# Fitting a helical minibinder to NrdI

The starting design was a 70-residue minibinder that laid two helices across NrdI from Erysipelotrichaceae.

Target sequence: MKLVYASRTGNVEKLVNRLNADNVLKITTGEETVDEPVLLITYTDGVGQLPAIVAAFVEKNRPYVKAAAVSGNKERHPNTFGFAANVLKDTYQVPVLTIFNKDGDEETDAVIRNALNA

Starting binder sequence: SPLTPEERREEDRVAGLSSRVLRTIREAREAREAAAARGEPPDEELEAIQEAGIALSRLMIRAFSRPGWP

This is the structural model for those sequences.
Amino acid sequence: MKLVYASRTGNVEKLVNRLNADNVLKITTGEETVDEPVLLITYTDGVGQLPAIVAAFVEKNRPYVKAAAVSGNKERHPNTFGFAANVLKDTYQVPVLTIFNKDGDEETDAVIRNALNA
Amino acid sequence: SPLTPEERREEDRVAGLSSRVLRTIREAREAREAAAARGEPPDEELEAIQEAGIALSRLMIRAFSRPGWP
């Protein structure tokens, strides 16, 4: 499965680097295209929402987006921490495997590695 | 830096509106899926509700992703 990610402050990028995956694409515009199954890792923006470039990528590539993991900031945005995950699930029908704080932890890494290898 | 009281109040309002939209989409989809599981014909009204909710969700994503939004 292809690992596709977006990162603004480096948190998601730290996690992706720890995974040491071979098949990785970073979203920079939202106009990127894929032709294979994707695991999406995204940050949240503004009021905890799905970033516009990520929404554009999902809309363009929806049949390939099989699952997602979402990074948030519980300290800064406690009331909107899960909003982007709910948009992915309810608007785009993308299953959300985990919602993690900032750059995540060992449990986050394990969940994502298991999904990549499935 | 921390959100101002005004920014936090607006964030709470947007979160509330967004939650209502997403709940509407989810409920319409679940009702359509349940009816399909029972072998019932498609409900055009539920389909229209779901489509309208999705369109509103897209508008909210665009509106809240602009630079300078609180």

The binder's N-terminus and helix 1 ran from the target loops carrying V47, R76 and H77 to the target helix carrying F83, V87 and D90. Helix 2 met target A52, A55, E59 and T91, and the tail rested against target V47. Below, residues belong to the binder unless marked as the target's.

All structures and binding effects here were computed rather than measured, so however reasonable they look, they remain predictions. At each step, substitutions were made in the parent, the best design up to that point, and the variant was compared with it.

## Polar contacts of the two helices

Step 1 made the substitution D12N in helix 1, where aspartate hydrogen-bonded to target N79. The variant was predicted to bind worse and was dropped. It could not be placed reliably on the target. Asparagine has much the same shape but no charge, so it may have been a poorer hydrogen-bond acceptor.

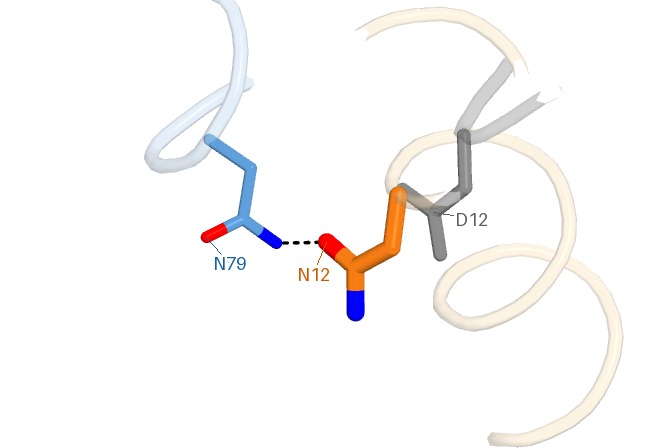
D12N beside target N79, with the old side chain in gray, the new one in orange and target residues in blue. These views use one predicted model apiece and draw its polar contacts as dashes; the text goes by what most predictions agree on, which may be fewer bonds.

Step 2 combined E11L and R58A. E11 lay against target V47, H77 and T80 and hydrogen-bonded to that histidine, while R58, in helix 2, formed a salt bridge with target E59. The result was a large predicted loss, and the parent stayed. No dependable binding mode emerged. Neither leucine nor alanine can make those polar interactions, so either could have been responsible.

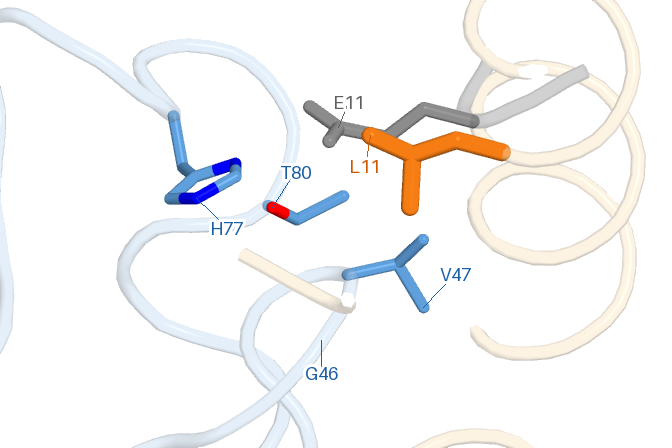
E11L overlaid on the parent's pose, among target G46, V47, H77 and T80.

Step 3 paired R9A with S65Q. R9, in helix 1, had no consistent partner, and S65, just beyond helix 2, only grazed target Q49 through A52. Predicted affinity increased greatly, and this variant became the parent. Q65 hydrogen-bonded to the backbone of target L50 and A52 and packed against the latter. S57 also settled against target T91, and I61 against target Y92. Glutamine probably reached backbone groups too distant for serine, although alanine favors helices and may also have helped. The two effects were not separated.

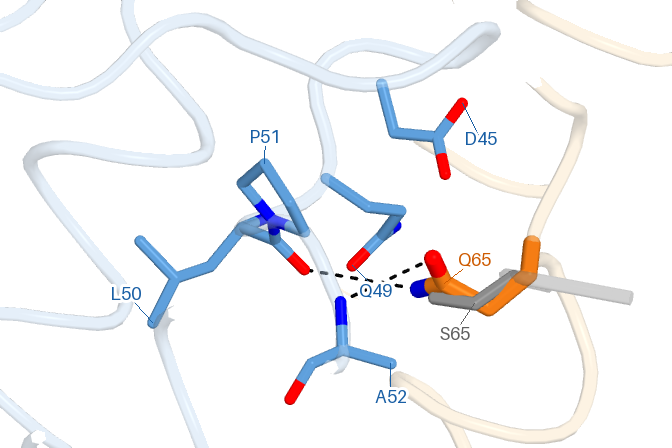
S65Q with target D45, Q49, L50, P51 and A52.

Step 4 tried D12N in the new parent, where D12 still hydrogen-bonded to target N79. It was predicted to be strongly deleterious and was discarded. Placement was again uncertain, suggesting that the added contacts around Q65 could not compensate for the missing carboxylate.

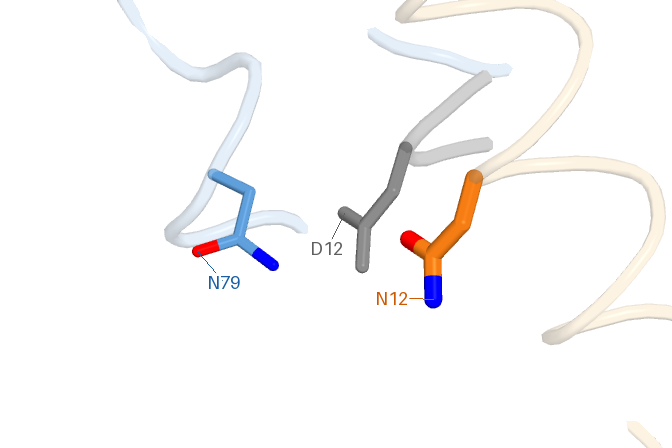
D12N next to target N79.

## Along the target helix from F83 to Y92

Step 5 introduced L22F, replacing a helix 1 leucine nestled against target N86, V87 and D90. The variant was predicted to bind far worse and was not kept. There was no trustworthy complex to inspect, but a rigid aromatic ring may have been too bulky where the helices met.

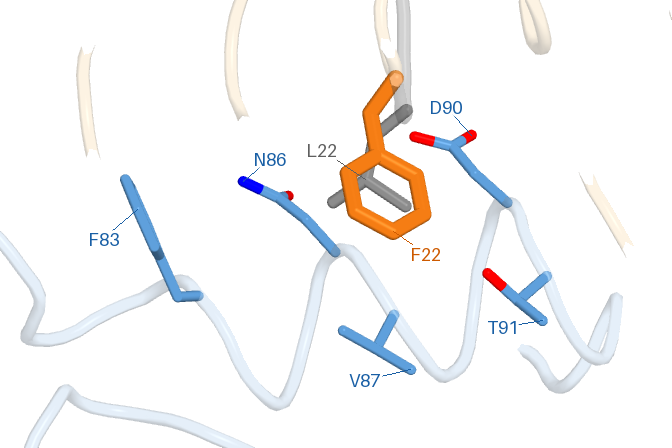
L22F overlaid on the parent's pose, facing target F83, N86, V87 and D90.

Step 6 joined S18R with R29M. S18 hydrogen-bonded to target Q49 and touched target F83. R29 engaged both the backbone and the carboxylate of target D90 and leaned on target Q93. Predicted affinity decreased sharply, so the parent stood. The variant found no well-defined position. Crowding by arginine, the loss of polar bonds with methionine, or both could explain this.

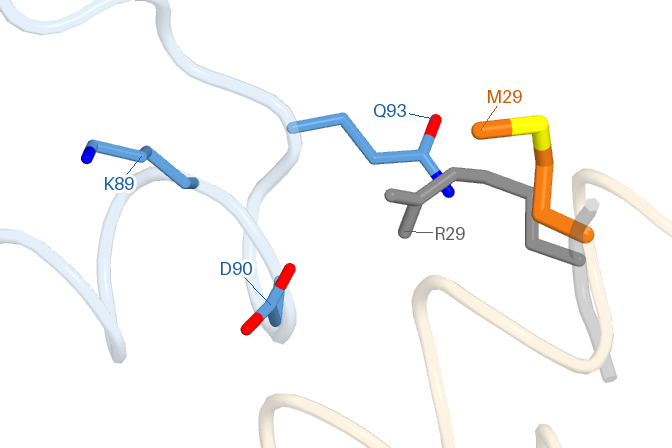
R29M overlaid on the parent's pose, near target K89, D90 and Q93.

In step 7, I54A shortened a helix 2 side chain that only brushed target T91. A large predicted loss followed, and isoleucine was retained. The variant could not be docked with confidence. So slight a contact does not explain the result, though isoleucine may have supported the binder's own fold.

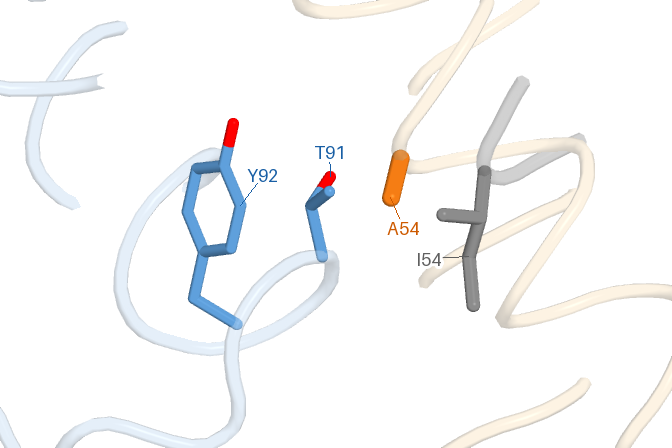
I54A near target T91 and Y92.

## Helix 1 and its neighbors

Step 8 combined E11K and R58V, replacing the glutamate bonded to target H77 and the arginine paired with target E59. The pair was predicted to be highly deleterious and was set aside. No reliable complex was obtained. Lysine reversed a charge near target R76 and H77, and valine could not form the salt bridge, so both were plausible causes.

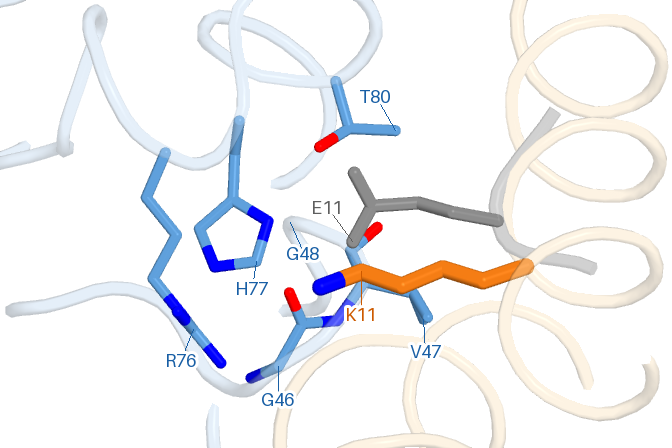
E11K overlaid on the parent's pose, with target V47, R76, H77 and T80.

Step 9 tested D12H at the hydrogen bond to target N79. This variant was predicted to bind much worse and was rejected. Its placement was unresolved. Histidine, like asparagine, can hydrogen-bond but lacks a negative charge, which suggests that polarity alone was insufficient here.

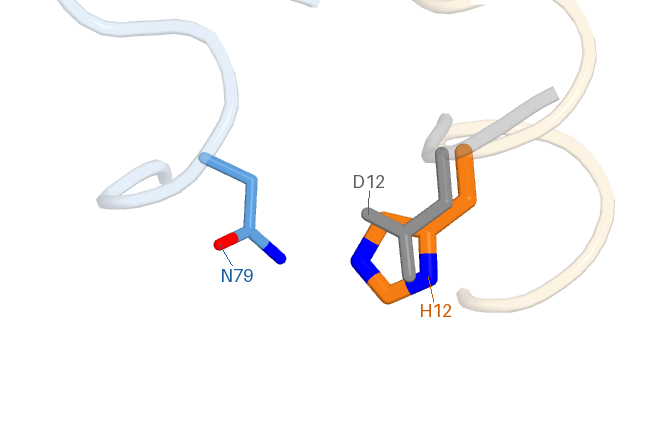
D12H beside target N79.

Step 10 brought together S1E and L22M. The backbone of S1 hydrogen-bonded to target R76, and L22 sat against target N86, V87 and D90. Predicted affinity decreased steeply, and neither substitution was kept. E1 preserved the backbone bond, but M22 packed only against target V87. I54 gained contact with target T91, and I61 shifted from target Y92 to target A52. Flexible methionine may have filled the site less well than branched leucine, although S1E could have contributed.

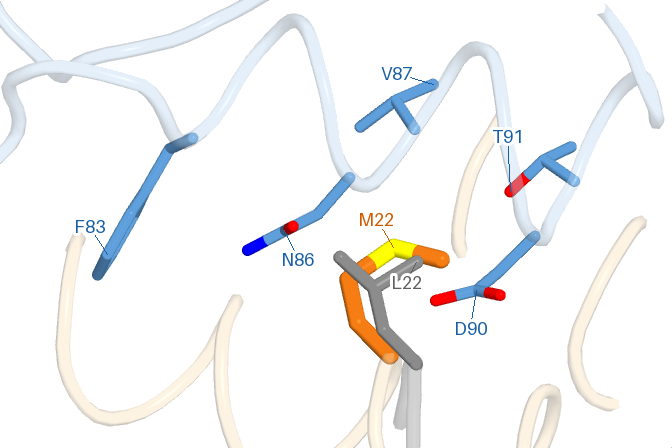
L22M facing target F83, N86, V87, D90 and T91.

## Around the target loops at V47 and H77

Step 11 made W69Y in the tail, where tryptophan skimmed target residues including D45, G46, R76 and H77. The substitution was predicted to be neutral and was not adopted. Y69 packed against target V47, while I61 lost contact with target Y92. This loosely held position apparently accepted either aromatic ring.

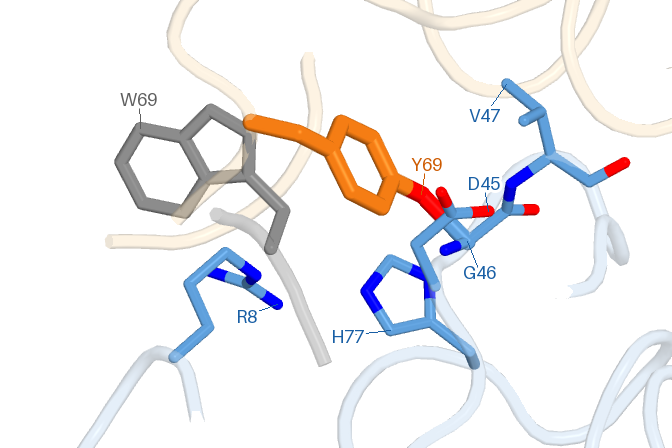
W69Y, with the parent overlaid on the variant's pose, among target R8, D45, G46, V47 and H77.

Step 12 introduced R8W in helix 1. The binder's R8 hydrogen-bonded to the backbone of target R76 and rested on target P78. Predicted affinity was essentially unchanged, and the parent remained. W8 made only glancing contact with target R76 and H77. Elsewhere, I54 gained packing against target T91, and R29 lost its bond to the backbone of target D90. The contacts of arginine at position 8 therefore seemed dispensable.

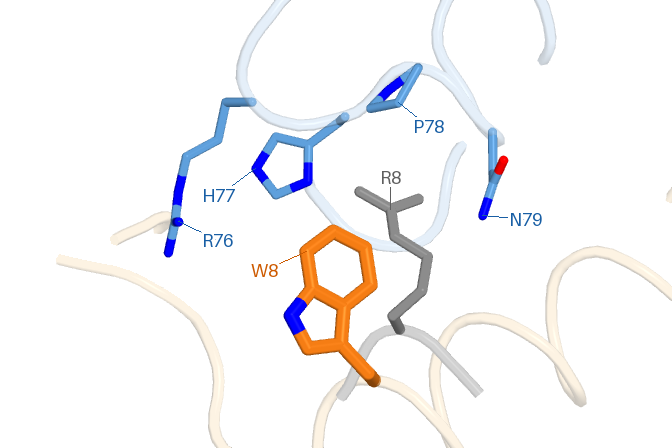
R8W beside target R76, H77, P78 and N79.

Step 13 made E11Q alone, altering the glutamate that lay against target V47 and T80 and hydrogen-bonded to target H77. The predicted loss was large, and glutamate stayed. The variant had no convincing bound arrangement. Because glutamine nearly matches glutamate in shape, the carboxylate itself probably mattered, consistent with the pairs containing E11L and E11K.

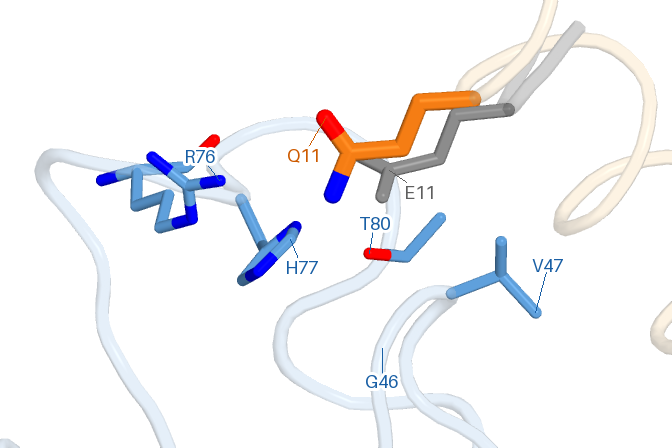
E11Q overlaid on the parent's pose, near target V47, R76, H77 and T80.

Step 14 tested R8N, again replacing the arginine that reached target R76 and P78. The variant was predicted to bind better and became the parent. N8 made no persistent target contact. E11 gained a hydrogen bond to target T80, while R29 lost both its hydrogen bond and its salt bridge to target D90. A side chain smaller than arginine or tryptophan may have let this end of the helix seat more comfortably, but the contacts alone do not settle the cause.

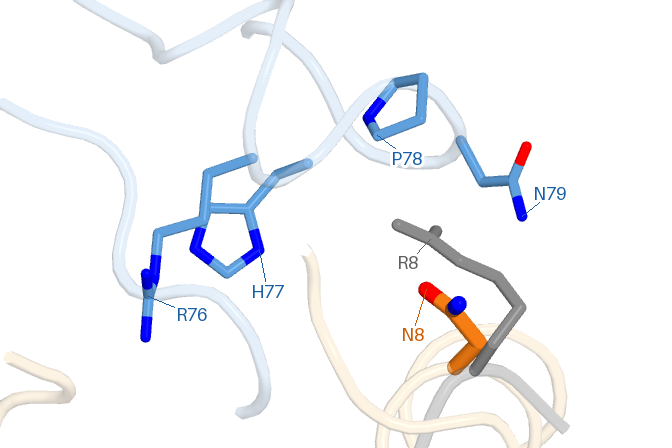
R8N beside target R76, H77, P78 and N79.

## The margins of the interface

Step 15 combined S19L and F64V. S19, in helix 1, lightly touched target F83, and F64, at the end of helix 2, just reached target V47. Together they were predicted to be severely deleterious and were dropped. No reliable placement resulted, and such faint contacts do not explain the loss. Added bulk at position 19 or weaker internal packing at position 64 might have been responsible.

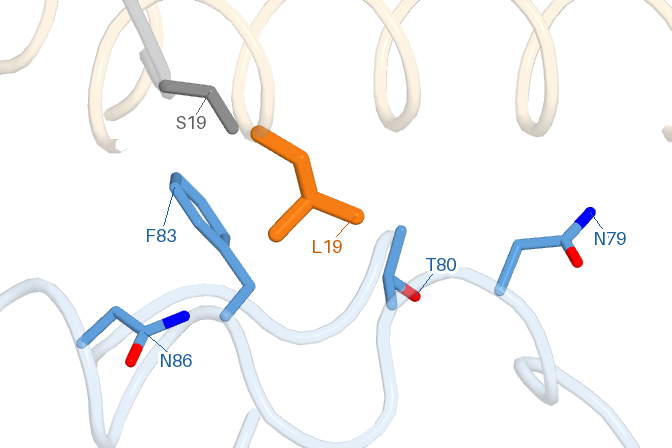
S19L with target N79, T80, F83 and N86.

Step 16 made Q50E at a helix 2 position with no regular target partner. It brought a predicted gain and was carried forward. E50 likewise had no lasting target contact, but R29 recovered its bond to the backbone of target D90, and I61 packed against target A52. The effect was presumably indirect, perhaps through charge interactions that steadied the binder's helices.

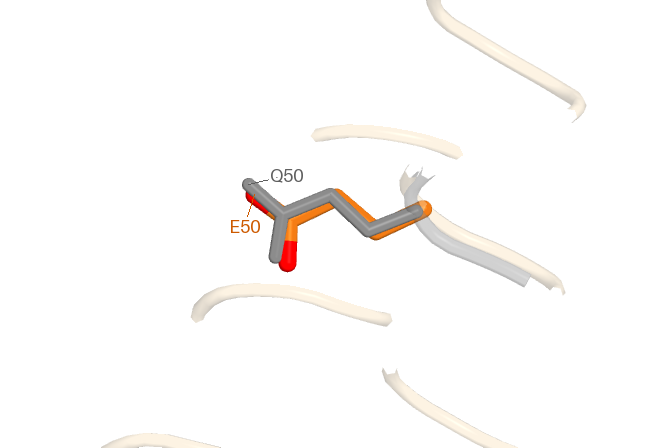
Q50E on the binder, with no target residue close enough to be shown.

## The interface as a whole

The best design carried R8N, R9A, Q50E and S65Q. It had a confidently modelled interface and was predicted to bind far better than the starting design.

Final binder sequence: SPLTPEENAEEDRVAGLSSRVLRTIREAREAREAAAARGEPPDEELEAIEEAGIALSRLMIRAFQRPGWP

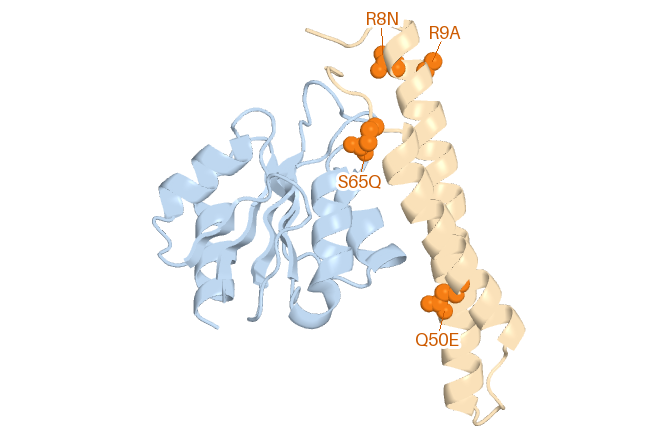
The final complex, with the target in pale blue, the binder in pale orange and side chains that differ from the start as orange spheres.

Against NrdI, the predictions favor acidic residues at binder positions 11 and 12, facing the target loop from H77 to T80. Even their amide counterparts were deleterious in the models, although the bond from D12 to target N79 was not among the final contacts. The predictions also favor leucine at position 22 against target V87, and isoleucine over alanine at position 54.

Glutamine at position 65, reaching the backbone of target A52, appears favorable, though it was tested only alongside R9A. Support for keeping S18, S19, R29, R58 and F64 likewise came from paired substitutions. R26, S57 and I61 engaged target D90, T91 and Y92, respectively, but were never varied.

Away from the main contacts, the predictions favor a small polar residue, asparagine, at position 8 and glutamate at position 50, and they tolerate tryptophan or tyrosine at position 69. They argue most clearly against neutralizing positions 11 or 12, placing phenylalanine at position 22 and trimming position 54.